# Design review: a minibinder for a gene transfer agent family protein

The target was a gene transfer agent family protein from Pseudomonadota.

Target sequence: MANRLRGESEITLGGVTYRLRPTFAAIMEIEDRLGGVVPLAVRAARGEFGLKDLTVIVWATLNAVEGQKLELAAVGDFILERGIAETTPMVRDVLTQILGGSHDGG

Starting binder sequence: EEDITEEELEILLELALFQFQIIIILIKYYERKNGFKGKKSEDFKEFQKIAIENRNRLLEYAKELEKR

Structure prediction before any mutation:
């Protein structure tokens, strides 16, 4: 079945593959910590985007999936090991789903 | 010896690609919100400027990688 048609992304951290699901609750958590998603995307496009941003976005969307749970600090440590640049495609996919409605058809 | 290694340039390229993709997502988001009216706002003009800057940086890094 095409689970990707539901707009879900994946990331491998510490050898384990996790799903990232931008639920409403996950988006609220992101906005509480990083500001609104549109201003966040603007500053990301300007290069004002770092480890904290990547970590919060991955952490909030990872923990939104039932059966998945990681501490914020653990996600940050894994992203440092994985590499910031290597993590940006997964975060781009999450932001696409939040802003673009992932199944826009377009 | 070079000022920027090939690995550093690959990292810069990946980050530039990310920045470009994000502003394109924003542009599409604003286009959807505006529907058929199609009127450009100051925010939309600013996003287009950022997109051009990101695209130029992306192309610059990609060209430099091809030389190596």
């Amino acid at each position: 079945m095409a689970n990707r048609l539901r707009g879900e992304s994946e990331i491998t951290l510490g050898g384990v593959t996790y799903r990232l699901r931008p639920t409403f609750a996950a988006i609220m958590e992101i906005e509480d910590r990083l500001g609104g998603v549109v201003p966040l995307a603007v500053r990301a496009a300007r290069g004002e985007f770092g480890l904290k941003d990547l970590t919060v976005i991955v952490w909030a969307t990872l923990n939104a999936v039932e059966g998945q749970k990681l501490e914020l600090a653990a996600v940050g440590d894994f992203i440092l090991e994985r590499g910031i640049a290597e993590t940006t495609p997964m975060v781009r996919d999450v932001l696409t789903q939040i802003l673009g409605g992932s199944h826009d058809g377009g | 010896e070079e000022d920027i290694t090939e690995e550093e340039l690959e990292i810069l390229l990946e980050l530039a690609l990310f920045q470009f993709q994000i502003i394109i997502i924003l542009i599409k988001y604003y286009e959807r919100k505006n529907g058929f009216k199609g009127k450009k706002s100051e925010d939309f003009k600013e996003f287009q400027k950022i997109a051009i800057e990101n695209r130029n940086r992306l192309l610059e890094y990609a060209k430099e990688l091809e030389k190596r």

All structures and mutation outcomes described here were computed predictions, not measurements.

## Binder helix 1 and its support from helix 3

The first variant made L26->Y + Y29->F + R32->Q + E46->W in the starting binder, and the predicted effect was strongly negative. Binder L26 had rested against target A41 and V42, and Y29 against target V38 and L99. Binder R32 had hydrogen-bonded to the backbone of target L99 and G100, while E46 formed a salt bridge with target R46. The variant could not be placed reliably, so crowding by the larger Y26 was only a possible cause.

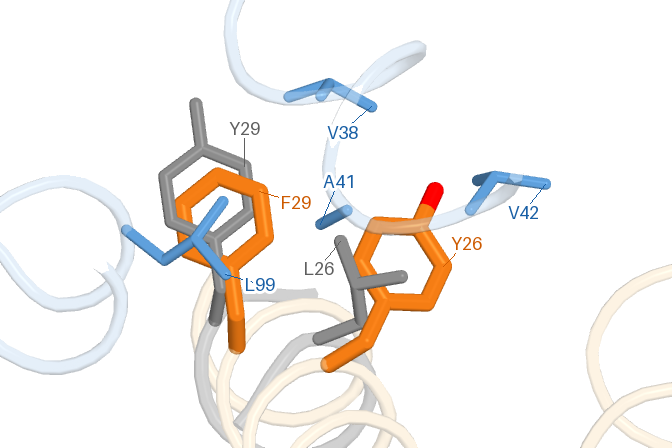
L26->Y and Y29->F near target V38, A41, V42 and L99, with old side chains in gray, new ones in orange and target residues in blue. Dashes in these pictures mark polar contacts in a single prediction; some don't hold up in repeat predictions, and the text doesn't count them.

Q19->R + I50->N had a negative predicted effect. Binder R19 gained a hydrogen bond to the backbone of target A45, but binder N54 lost its own. N50 also gave up the isoleucine's contacts with target A45 and R46, suggesting that a small polar residue supported helix 3 less well.

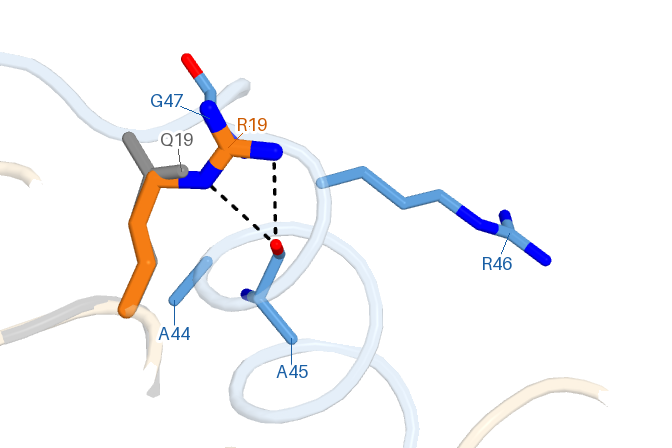
Q19->R beside target A44, A45, R46 and G47.

For F18->W + Q19->E + L26->G + Y29->F, the predicted effect was strongly negative, and no dependable binding arrangement emerged. Binder F18 had sat among target A44, F49, T88, V91 and R92. Tryptophan may have been too large there, while glycine at binder position 26 removed a packing side chain and could have destabilized the helix.

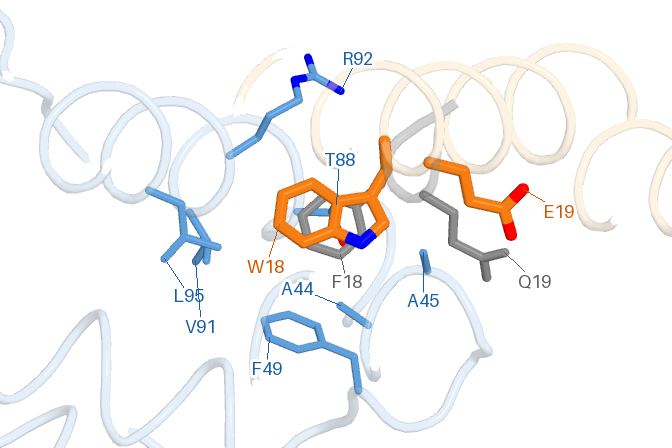
F18->W and Q19->E with target A44, A45, F49, T88, V91, R92 and L95.

The predicted effect of I22->V + N54->E was negative. Binder I22 had reached both target A41 and A45 and target R92 and L95; valine, one carbon smaller, kept only the alanines. E54 merely grazed target A45, whose backbone bonded to binder Q19 instead, and binder I25 shifted from target R92 to L95. Either the shorter reach or the lost helix 3 bond could have been responsible.

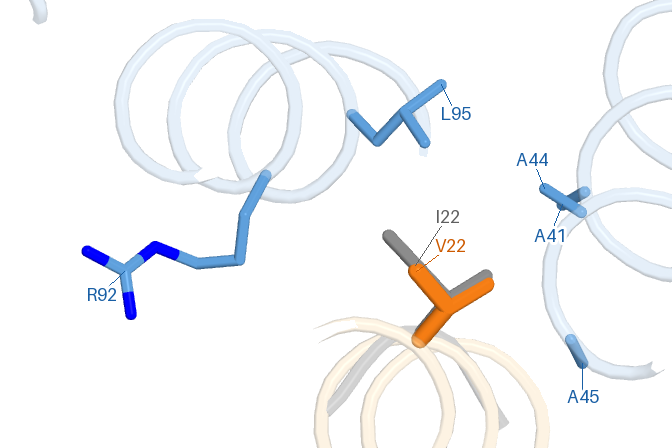
I22->V among target A41, A44, A45, R92 and L95.

I25->L + Y29->W + E46->Y had a positive predicted effect, and this variant replaced the starting design as the running best. Binder L25 retained target T96 and L99 and exchanged R92 for the nonpolar L95. W29 offered a larger ring to target V38 and L99, and binder Y46 replaced the salt bridge to target R46 with a hydrogen bond. Better hydrophobic packing was a plausible explanation, although no mutation could be credited individually.

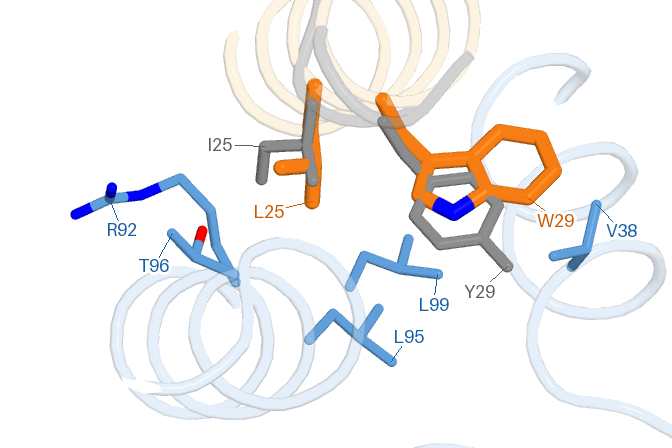
I25->L and Y29->W against target V38, R92, L95, T96 and L99.

With I11->D + Q19->R, the predicted effect was positive, and both mutations joined the running best. Binder D11 settled against target A85, which I11 had only brushed in the preceding design, despite approaching the like charge of target E86. R19 kept the glutamine's contacts with target A45 and G47. The contacts did not clearly explain the gain, but the result suggested that I50->N had been the liability in the earlier pairing with Q19->R.

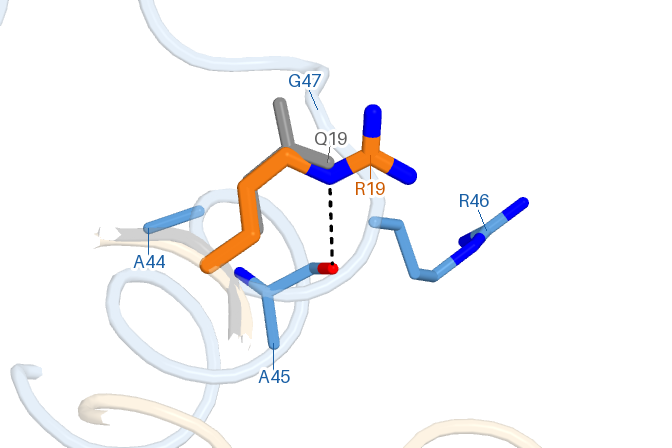
Q19->R alongside the target segment from A44 to G47.

L15->M + R19->Q + L25->D + F47->M produced a strongly negative predicted effect and left the binder's placement uncertain. Binder L15 had touched target A85, R19 target A45 and G47, and F47 target V42. The likeliest problem was D25, since burying a carboxylate against target L95, T96 and L99 would strip away its water without supplying a countercharge.

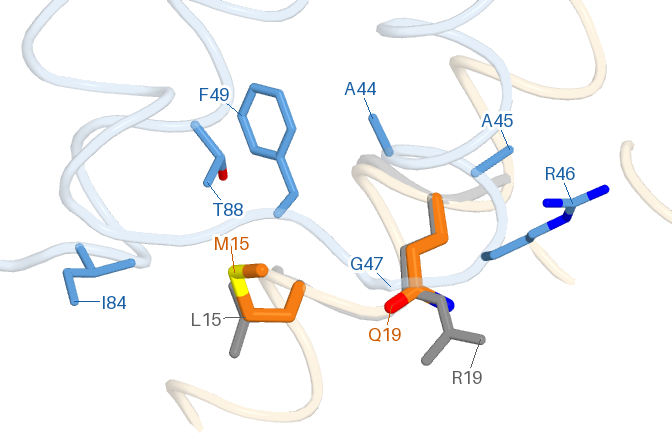
R19->Q and L15->M near target A44 to G47, F49, I84 and T88.

## The far end of helix 3

The predicted effect of E66->A + K67->A was strongly negative. Neither binder position made lasting contact with the target, before or after. Elsewhere, binder F18 lost target A44 and binder I50 lost target R46. An indirect change in the binder's helices was possible, but the contacts did not explain so large a decline.

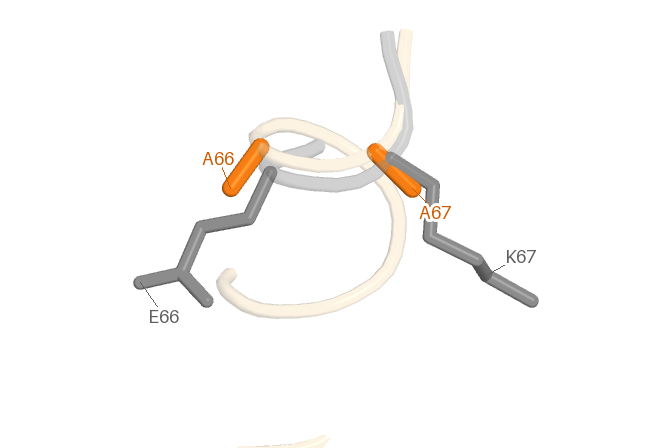
E66->A and K67->A on the binder, with no target residue near enough to draw.

## The central face and its borders

D11->I + I22->W + I50->E had a strongly negative predicted effect, with no trustworthy model of the complex. D11->I only restored the starting residue. Binder W22, however, had to fit where isoleucine had nestled among target A41, A45, R92 and L95, and may have been too bulky. E50 also put a charge where a nonpolar side chain had met target A45 and R46.

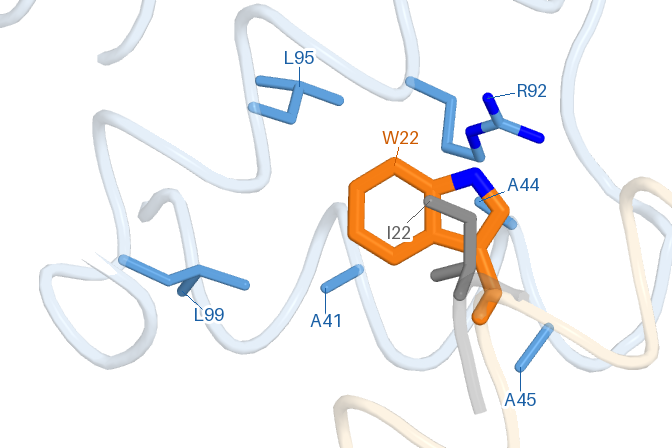
I22->W among target A41, A44, A45, R92, L95 and L99.

For R19->F + Q21->T + L26->V + R32->Q, the predicted effect was strongly negative. Binder F19 only skimmed target A44 and G47, and T21 lost the hydrogen bond that Q21 had made to target R92. Q32 gave up the backbone bonds to target L99 and G100 for a glancing contact with target D104. V26 still met target A41 and V42, but binder F18 lost target A44 and binder L25 lost target L95. These losses probably added up.

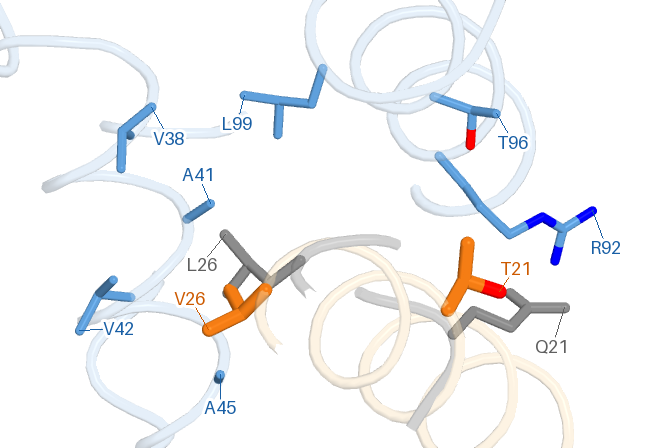
L26->V and Q21->T with target V38, A41, V42, A45, R92, T96 and L99.

E14->K + W29->Y + K40->E gave a negative predicted effect. Binder K14 left target P89 and formed a salt bridge with target E86, Y29 retained target V38 and L99, and binder position 40 stayed off the interface. Meanwhile, binder F18 and I22 lost target A44 and A45 respectively, and binder Y46 lost its hydrogen bond to target R46. The new charge pair apparently did not compensate.

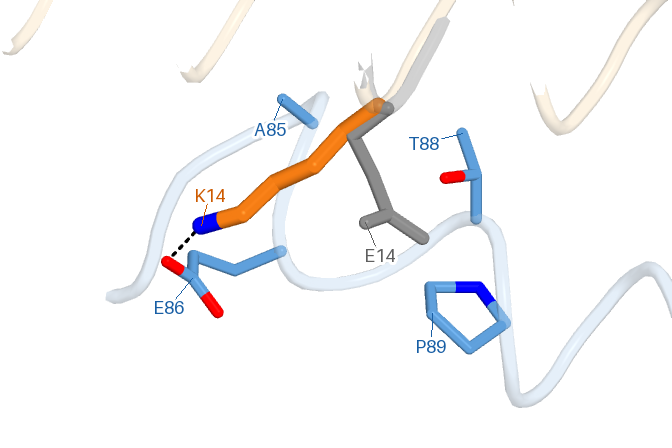
E14->K beside target A85, E86, T88 and P89.

A strongly negative predicted effect followed D11->A + E14->A + L25->Q. Both new alanines made only faint contact with target A85. Binder Q25 kept target T96 but lost L95 and L99, and binder I22 lost target A45. Together with the earlier aspartate variant, this suggested that binder position 25 needed a hydrophobic side chain.

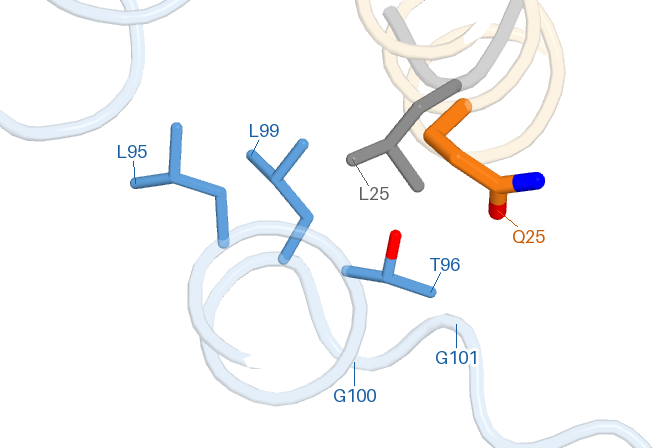
L25->Q near target L95, T96, L99, G100 and G101.

The predicted effect of F18->H + W29->D was strongly negative, and the binder found no well-defined position. Histidine brought a smaller, more polar ring to the site around target F49 and V91, while aspartate replaced the broad ring covering target V38 and L99. Either could have disrupted a hydrophobic anchor.

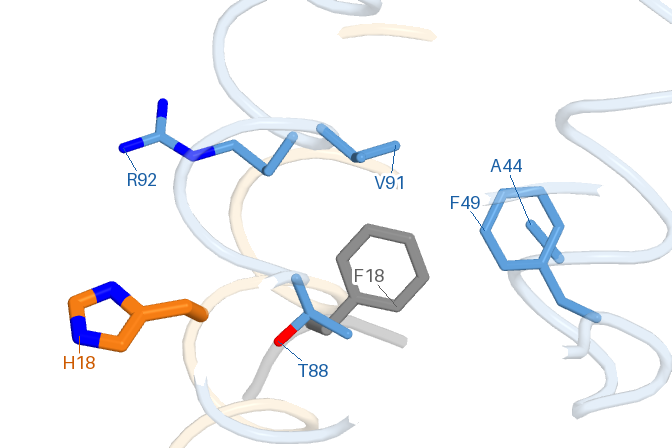
F18->H, laid onto the earlier design's pose, with target A44, F49, T88, V91 and R92.

## Helix 1 opposite target A85 to R92

E14->W + Q21->Y had a strongly negative predicted effect. Binder E14 had lain against target A85 and P89, and Q21 had hydrogen-bonded to target R92. The large rings may have crowded this target helix, but the modelled complex was too uncertain to tell.

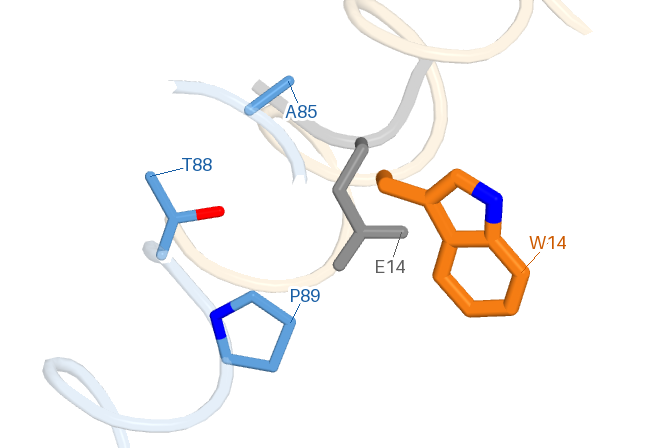
E14->W, superimposed on the earlier design's pose, with target A85, T88 and P89.

With E14->L + N54->T, the predicted effect was strongly negative. Binder L14 met target A85 and E86 rather than A85 and P89. T54 lost the asparagine's bond to the backbone of target A45; binder R19 and I22 also stopped packing against that alanine, and binder I50 lost target R46. Threonine may have been too short to hold this side of the interface in place.

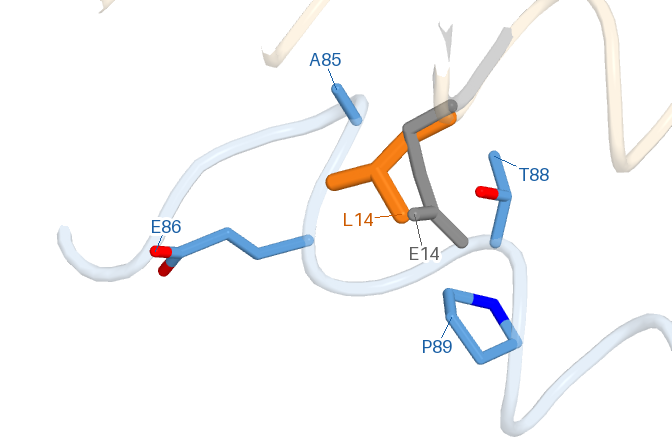
E14->L facing target A85, E86, T88 and P89.

E14->F + L17->T gave a strongly negative predicted effect. Binder F14 retained target A85 and P89, and binder position 17 had no persistent target contact in either form. Nevertheless, binder R19 and I22 again lost target A45, and binder I50 lost target R46. The local contacts did not explain this, though threonine's weaker helix preference might have contributed.

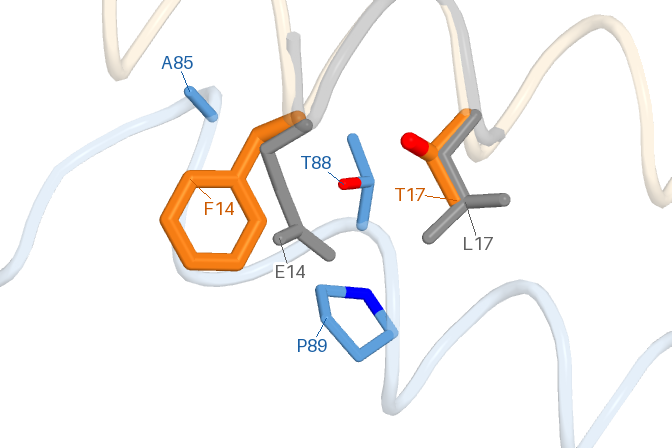
E14->F and L17->T with target A85, T88 and P89.

For D11->I + F18->K, the predicted effect was strongly negative, and no reliable arrangement remained. Binder I11 had been accommodated beside target A85 in the starting design, so suspicion fell on K18. A flexible, charged side chain was probably a poor substitute for a ring against target F49 and V91.

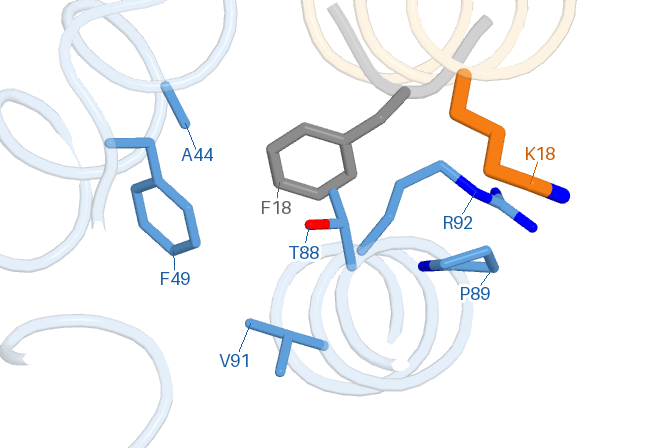
F18->K among target A44, F49, T88, P89, V91 and R92.

The predicted effect of E10->R + E14->L + F36->E + K49->A was positive, and all four mutations entered the running best. Of these binder positions, only 14 steadily touched the target, keeping target A85 and trading P89 for E86. Removing a negative charge near target E86 may have helped, but the other mutations could have acted indirectly. Binder I50 lost target R46 despite the gain. Because L14 was accommodated here, N54->T became the likelier cause of the decline in their earlier pairing.

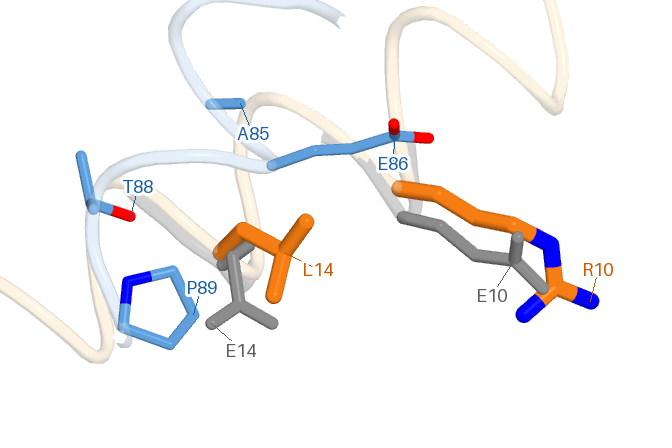
E14->L and E10->R with target A85, E86, T88 and P89.

L14->F + L15->Y + F18->Y + Q21->E had a strongly negative predicted effect and left the binding geometry unresolved. Both binder leucines had touched target A85, and Q21 had lain against target R92. Added bulk near target A85, or the Y18 hydroxyl in a largely nonpolar site, could have spoiled the fit.

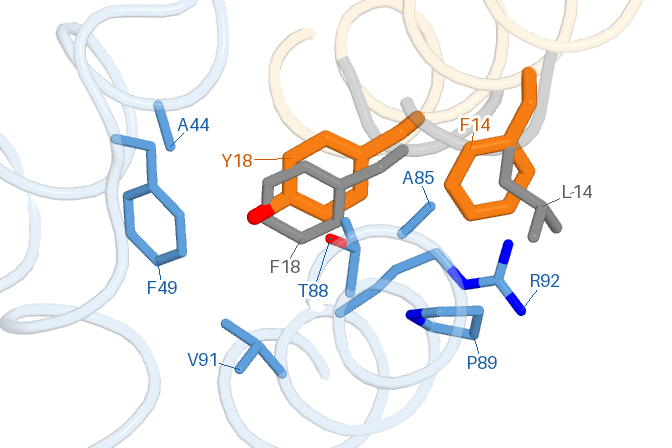
F18->Y and L14->F near target A44, F49, A85, T88, P89, V91 and R92.

## The interface as a whole

The best design overall combined E10->R + I11->D + E14->L + Q19->R + I25->L + Y29->W + F36->E + E46->Y + K49->A. Relative to the start, the predicted effect was strongly positive, and the interface was modelled with confidence.

Final binder sequence: EEDITEEELRDLLLLALFRFQIIILLIKWYERKNGEKGKKSEDFKYFQAIAIENRNRLLEYAKELEKR

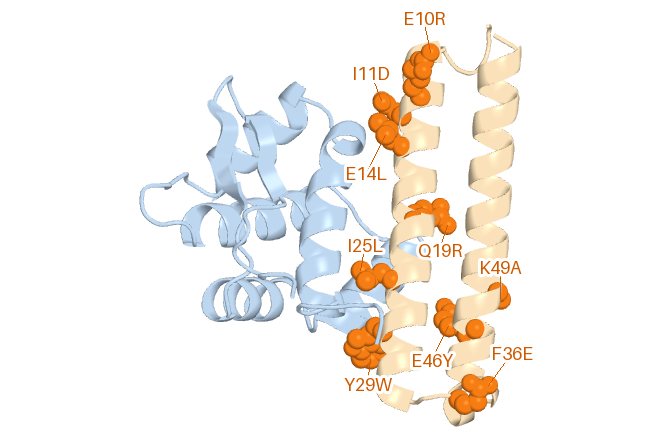
The final complex, with the target in pale blue, the binder in pale orange and side chains that differ from the start as orange spheres.

Every variant contained several mutations, so preferences at single positions remained inferences. The predictions favored a hydrophobic stripe along binder helix 1: phenylalanine at 18 against target F49 and V91, isoleucine at 22 spanning target A41, A45 and L95, leucine at 25 against target L95 and L99, leucine at 26 against target A41 and V42, and tryptophan at 29 over target V38 and L99. Binder D11, L14 and L15 covered target A85, while nonpolar F47 and I50 on helix 3 met target V42 and A45.

Around that stripe, the predictions favored side chains able to form hydrogen bonds: binder R19 and N54 to the backbone of target A45, binder R32 to the backbone of target L99, and binder Y46 to target R46. They disfavored variants that replaced binder F18 or N54, resized I22 or L26, put polar or charged residues at 25 or 50, or placed aspartate at 29. They also favored keeping binder E66 and K67, even though these lay away from the target.